Scientist: A phenylalanine at the very end of the target's chain forms part of this binding site. The target is a MazF family transcriptional regulator from Bacillota, with this sequence: MTGYKQGEVLLANVFASGLGEMKKRPVVVVGNEMVVDIDVLIAPVTSSGARTSFDVEIQHWEAAGLAKPSVARTSKLHAIPLNSIIRSLGQLHDSDLRAVLAKCKELF

The starting design is an 80-residue minibinder: SMIEALASQRDLLRRLVERFPNSDSPETRAILEAIDEADRELEEVRRMPPSEREEAERRLEALFRRLMRIAYALFLALNQ

Predicted structure:
């Protein structure tokens, strides 16, 4: 367990929706880091419904370790330190990961 | 505080970009320049007196959006 893979779903202390709020929330790793003790780039996950076309519904949410139907908020990408990560919840299904990454590319 | 949170985000983004394989790519230079600009803005806001709270809050909100754009640029670089 030396790093986190792209598409991994983590529980972490992160900025969520709203200005500057920090909360314990699920996140999806979107960066492709393989090195121990590096910061990771993530999109926050919420069980609230999609608010914009940039929210990606996670189709296989239960298999990814989420307790509820959830969305990834690709409009809220940011970096988090490894020490903010509480635990791994699982991994996105490949189709969900592709949707998340495609949406992230559209925002740039 | 918001200032501390944004300073932490700036530091995290800089560390990610510095771990890239050495590249003089225009993308890497643009990211580093954007981080330097964000750093300057953050330090300016840090020095603002309490009497300028509304302006400081507007600048912090703009800085948050700026750091998000840097995060997207990093995402693109990591996924090339």
């Amino acid at each position: 367990m030396t790093g986190y893979k792209q598409g991994e779903v983590l529980l972490a202390n992160v900025f969520a929706s709203g200005l500057g709020e920090m909360k314990k929330r699920p996140v999806v790793v979107v960066g492709n880091e393989m090195v121990v003790d590096i910061d990771v780039l993530i999109a926050p996950v919420t069980s609230s419904g999609a608010r914009t076309s940039f929210d990606v519904e996670i189709q296989h949410w239960e298999a990814a370790g989420l307790a509820k139907p959830s969305v990834a908020r690709t409009s809220k990408l940011h970096a988090i330190p490894l020490n903010s990560i509480i635990r791994s919840l699982g991994q996105l299904h490949d189709s969900d990961l592709r949707a998340v990454l495609a949406k992230c590319k559209e925002l740039f | 505080s918001m200032i501390e949170a944004l300073a932490s985000q700036r530091d995290l983004l800089r560390r990610l970009v510095e771990r890239f394989p050495n590249s003089d790519s225009p993308e890497t230079r643009a990211i580093l320049e954007a981080i330097d600009e964000a750093d300057r803005e953050l330090e300016e806001v840090r020095r603002m007196p309490p009497s300028e709270r509304e302006e400081a809050e507007r600048r912090l909100e703009a800085l948050f959006r700026r750091l998000m754009r840097i995060a997207y640029a990093l995402f693109l670089a990591l996924n090339q």

Colleague: It meets the target mainly through its first and third helices. Every structure here is computed rather than measured, and each effect on binding reflects how a prediction rates the interface. Each mutant is compared with the template, meaning the best design so far.

Scientist: What happens with glycine in place of Ala73, in the binder's third helix?

Colleague: The mutant ranks lower. Ala73 rests against that terminal phenylalanine, the target's Phe108. The mutant has no reliable modelled position, so I can only infer that losing the methyl group costs this contact or loosens the helix.

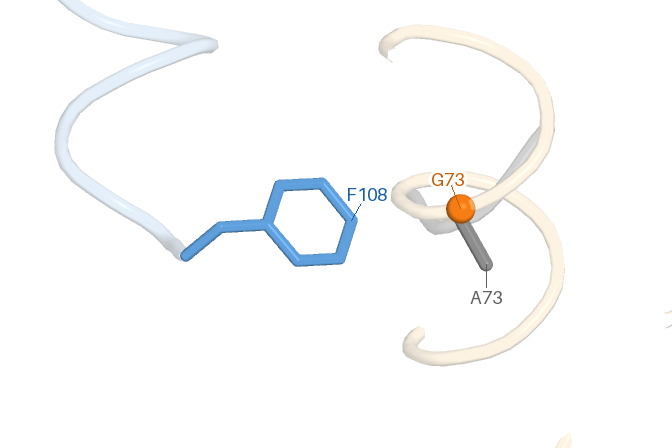
Glycine in place of Ala73 near target Phe108, with the old side chain gray, the new residue orange and target residues blue. These views use one predicted model apiece and draw its polar contacts as dashes; the text goes by what most predictions agree on, which may be fewer bonds.

Scientist: And phenylalanine in place of Ala71, on the same helix?

Colleague: That is predicted to be harmful. Ala71 only grazes the target's Leu41, Leu77 and His78. There may be too little room for a ring, though where it would sit is uncertain.

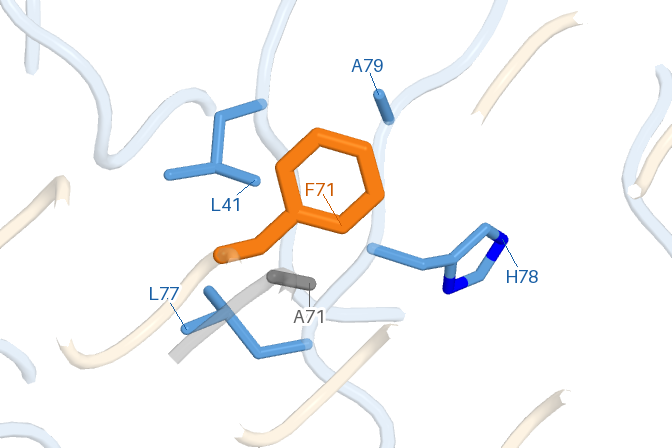
Phenylalanine in place of Ala71, with target Leu41, Leu77, His78 and Ala79.

Scientist: What about tyrosine in place of Phe75, one turn along?

Colleague: It comes out behind in the prediction. Phe75 nestles among the target's Val30, Leu77, Leu101, Cys104 and Lys105, a largely nonpolar pocket. Tyrosine's contacts are unresolved, but burying a hydroxyl without a hydrogen-bond partner could be costly.

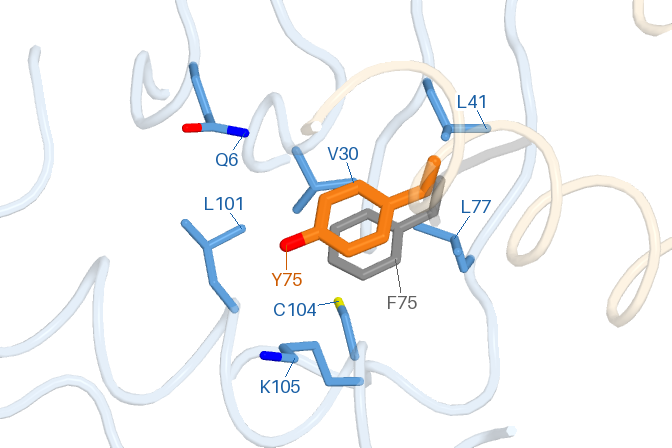
Tyrosine in place of Phe75, with target Val30, Leu77, Leu101, Cys104 and Lys105.

Scientist: In the first helix, how does isoleucine in place of Ala5 fare?

Colleague: It ranks about the same, so the template stays. Ala5 touches the target's Phe15. A larger hydrophobic group might cover more of that ring, but no dependable model shows it doing so.

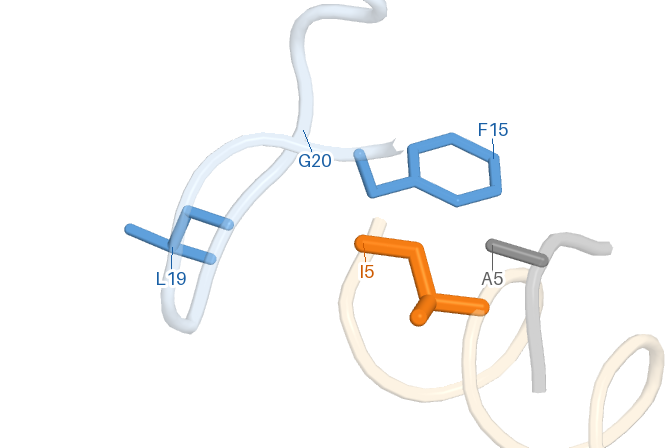
Isoleucine in place of Ala5, with target Phe15, Leu19 and Gly20.

Scientist: Back in the third helix, what does tryptophan in place of Tyr72 do?

Colleague: Predicted affinity decreases. Tyr72 hydrogen-bonds to the target's backbone at Thr74 and Ser75, and lies against Ser75, Leu77 and Leu107. Tryptophan cannot be placed with confidence; perhaps its double ring is too bulky here.

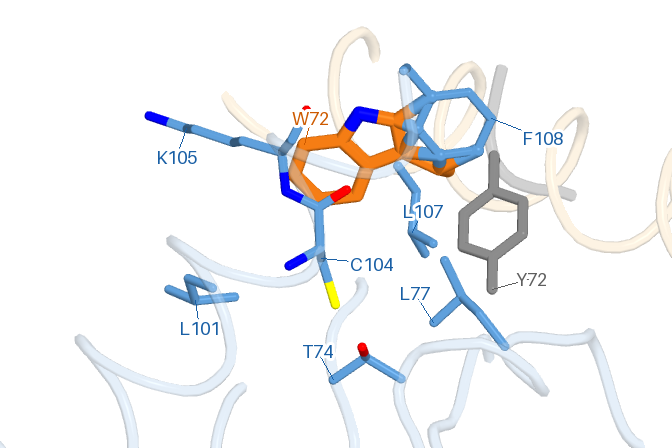
Tryptophan in place of Tyr72, with target Thr74, Leu77, Leu107 and Phe108.

Scientist: And tyrosine in place of Leu12, in the first helix?

Colleague: This mutant ranks worse. Leu12 fits against the target's Asp39, Ala79, Ile80 and Pro81. A long, rigid aromatic side chain may crowd that patch, although the mutant's arrangement is unclear.

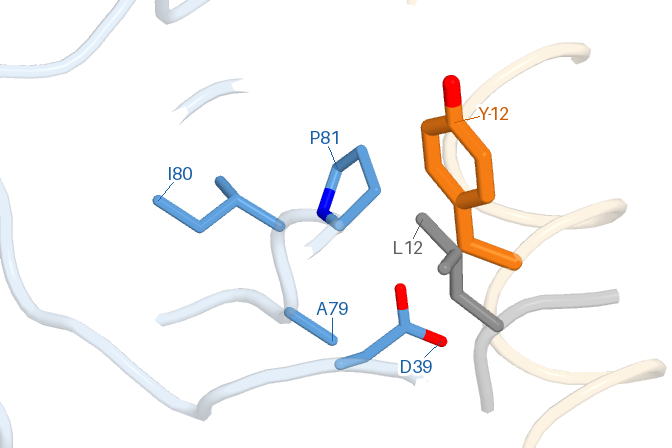
Tyrosine in place of Leu12, with target Asp39, Ala79, Ile80 and Pro81.

Scientist: Suppose the binder has isoleucine in place of Phe75?

Colleague: The prediction puts it behind the template, without a trustworthy structure. Isoleucine is hydrophobic too, but it is shorter and branches near the backbone. It probably cannot fill the space between the target's Val30, Leu77 and Leu101 as the flat ring does.

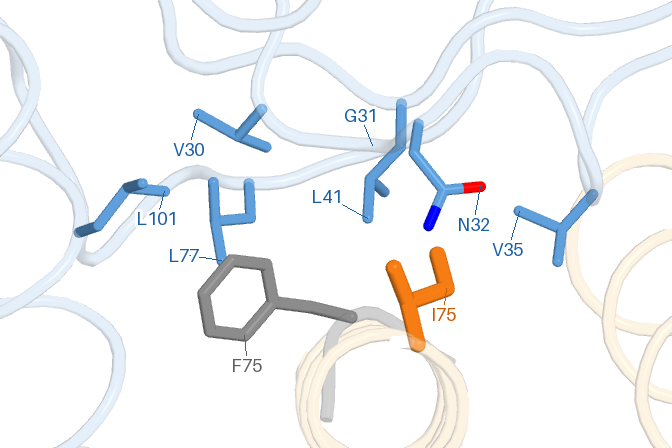
Isoleucine in place of Phe75, with target Val30, Leu41, Leu77 and Leu101.

Scientist: What about tryptophan in place of Phe75?

Colleague: It also ranks lower, and its contacts are uncertain. With a more polar, a smaller and a larger side chain all falling behind, I infer that the target's pocket is matched to phenylalanine in both shape and chemistry.

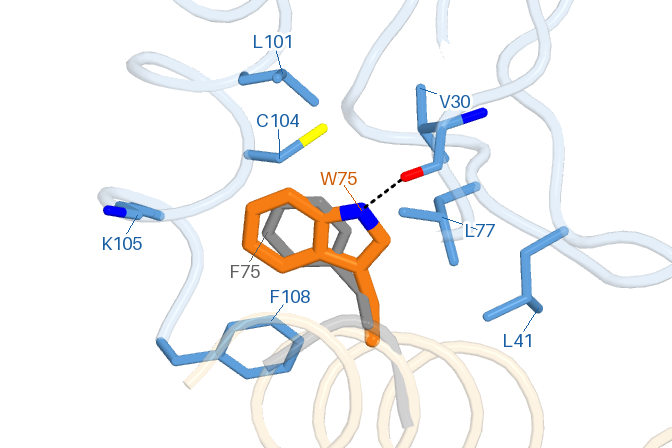
Tryptophan in place of Phe75, with target Val30, Leu77, Leu101 and Phe108.

Scientist: Near the end of the third helix, how does asparagine in place of Leu78 do?

Colleague: It is predicted to be harmless, but brings no gain and is not kept. Leu78 merely brushes the target's Gly31, Asn32 and Leu41. Asparagine's placement is unsettled, but there may be little side-chain packing to lose.

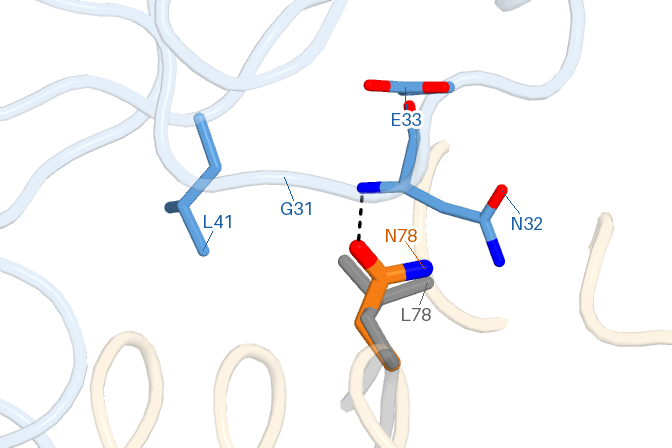
Asparagine in place of Leu78, with target Gly31, Asn32, Glu33 and Leu41.

Scientist: And methionine in place of Ala5?

Colleague: The ranking hardly moves, and alanine stays. There is no reliable picture of methionine against the target's Phe15. Since neither a branched nor a flexible replacement matters much, extra hydrophobic bulk seems to earn nothing here.

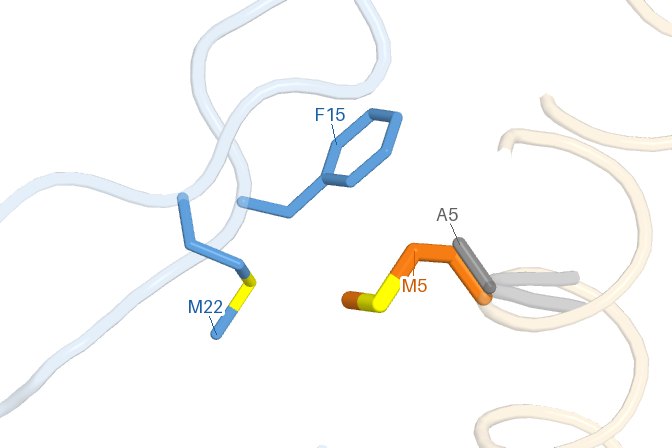
Methionine in place of Ala5, with target Phe15 and Met22.

Scientist: What does lysine in place of Arg15 do, in the first helix?

Colleague: That mutation is predicted to be harmful. Arg15 forms a salt bridge with the target's Asp39. Lysine keeps the charge, so arginine's reach and its flat, hydrogen-bonding guanidinium group may matter, though lysine's own contacts are undetermined.

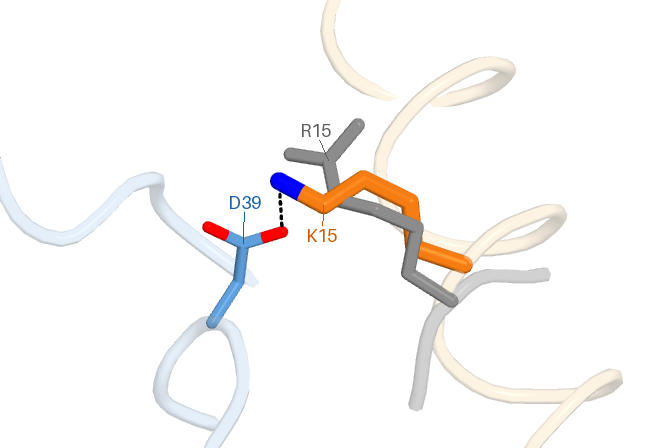
Lysine in place of Arg15, with target Asp39.

Scientist: How about serine in place of Leu12?

Colleague: It ranks higher and becomes the template. Serine gives up leucine's contact with the target's Pro81, stays against Asp39, Ala79 and Ile80, and adds a hydrogen bond to Asp39. Elsewhere, the binder's Met2, Gln9 and Leu13 gain contacts with the target's Phe15, His78 and Ala79, respectively. A small polar residue plausibly suits the aspartate and lets the helix settle closer. Tyrosine also offers a hydroxyl, but presumably on too large a frame.

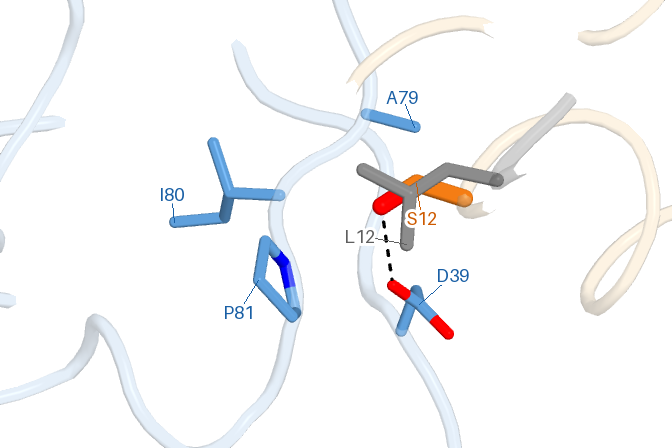
Serine in place of Leu12, with target Asp39, Ala79, Ile80 and Pro81.

Scientist: With Ser12 carried forward, what about tryptophan in place of Asn79, in the loop after the third helix?

Colleague: Predicted affinity decreases, so asparagine stays. Asn79 hydrogen-bonds to the target's Gln6 and the backbone of Val30. Tryptophan lies against Gln6, Gly31 and Asn32 but makes neither bond, and that packing apparently does not compensate.

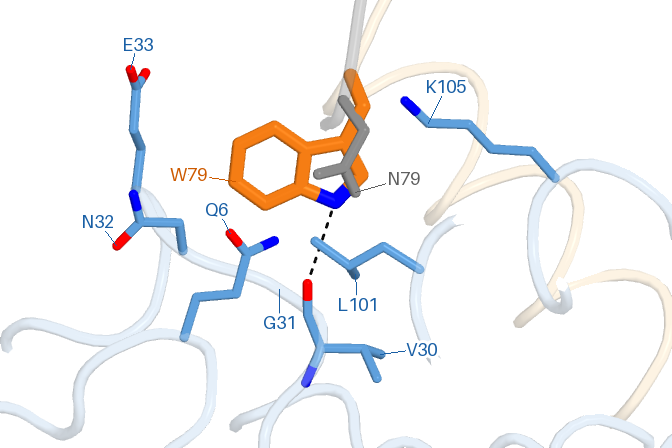
Tryptophan in place of Asn79, with target Gln6, Val30, Gly31 and Asn32.

Scientist: And tyrosine in place of Met68, in the third helix?

Colleague: This one comes out ahead in the prediction and joins Ser12 in the template. Methionine touches the target's Lys76, while tyrosine reaches His78 as well. The binder's Gln9 loses its hydrogen bond to the backbone of target Ala79, and the binder's Phe64 loses contact with target Ser17. The ring's broader coverage may outweigh those losses.

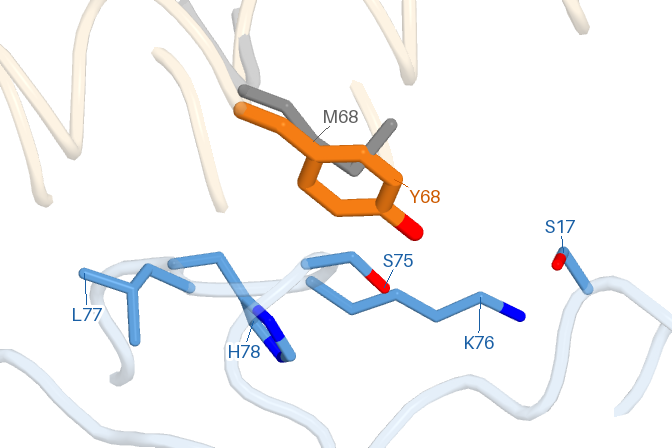
Tyrosine in place of Met68, with target Ser17, Lys76 and His78.

Scientist: What happens with phenylalanine in place of that Tyr68?

Colleague: It ranks worse, and tyrosine is retained. Phenylalanine still meets the target's Lys76 but trades His78 for Leu77. The binder's Gln9 and Asn79 gain hydrogen bonds to the target's backbone at Ala79 and Val30, respectively, so the contacts don't fully explain the result. Tyrosine's hydroxyl may help orient the ring toward His78, though no hydrogen bond from it is predicted.

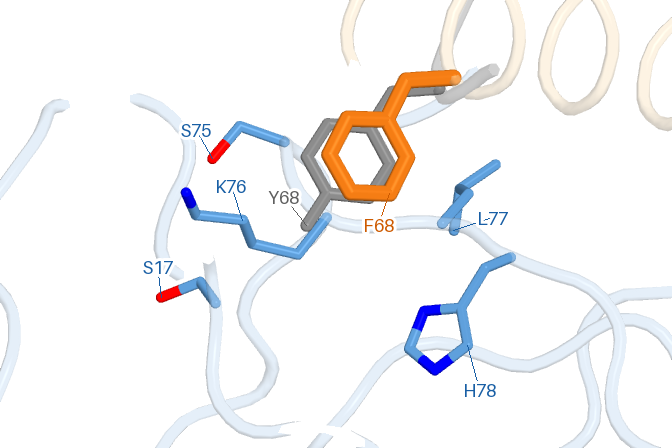
Phenylalanine in place of Tyr68, with target Lys76, Leu77 and His78.

Scientist: And histidine in place of Tyr72?

Colleague: The mutation is predicted to be helpful, and it is kept. In the template, Tyr72 hydrogen-bonds to the target's backbone at Thr74, Ser75 and Lys76, and touches Thr74, Ser75, Leu77, Leu107 and Phe108. Histidine retains only the packing against Leu107 and Phe108, and bonds to the backbone of Cys104 instead. Given that tryptophan ranks lower, a compact polar ring may simply fit better beside the end of the target's helix.

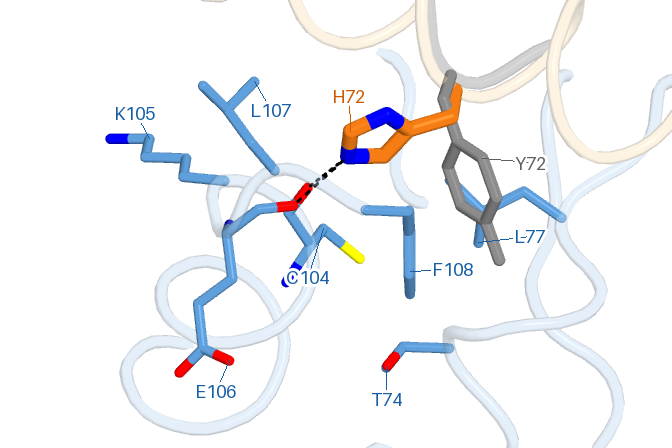
Histidine in place of Tyr72, with target Thr74, Leu77, Cys104, Leu107 and Phe108.

Scientist: Which design is best overall?

Colleague: The one with serine in place of Leu12, tyrosine in place of Met68 and histidine in place of Tyr72. It ranks far higher than the starting design, and its interface is predicted with confidence. Its sequence is: SMIEALASQRDSLRRLVERFPNSDSPETRAILEAIDEADRELEEVRRMPPSEREEAERRLEALFRRLYRIAHALFLALNQ

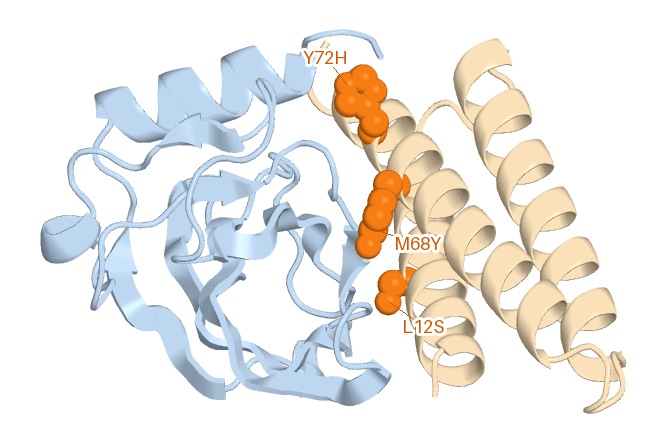
The whole final complex, with the target pale blue, the binder pale orange and the side chains that differ from the start as orange spheres.

Scientist: So what does this target want from a binder?

Colleague: The predictions favor a hydrophobic anchor with well-fitted polar groups around it. On the binder's third helix, that means phenylalanine at 75, in the pocket around the target's Val30, Leu77 and Leu101. Nearby, they favor histidine at 72 for the backbone of target Cys104, tyrosine at 68 against target Lys76 and His78, and alanine over glycine at 73. Just past the helix, asparagine at 79 hydrogen-bonds to the target's Gln6 and Asn32 in the final model.

On the first helix, they favor serine at 12 and arginine at 15, both engaging the target's Asp39. Binder positions 5 and 78 appear tolerant of the replacements tried. The changes to avoid, by these predictions, are bulky rings at 12, 71 and 79, tryptophan at 72, and even conservative-looking swaps such as lysine at 15, phenylalanine at 68 or tyrosine at 75.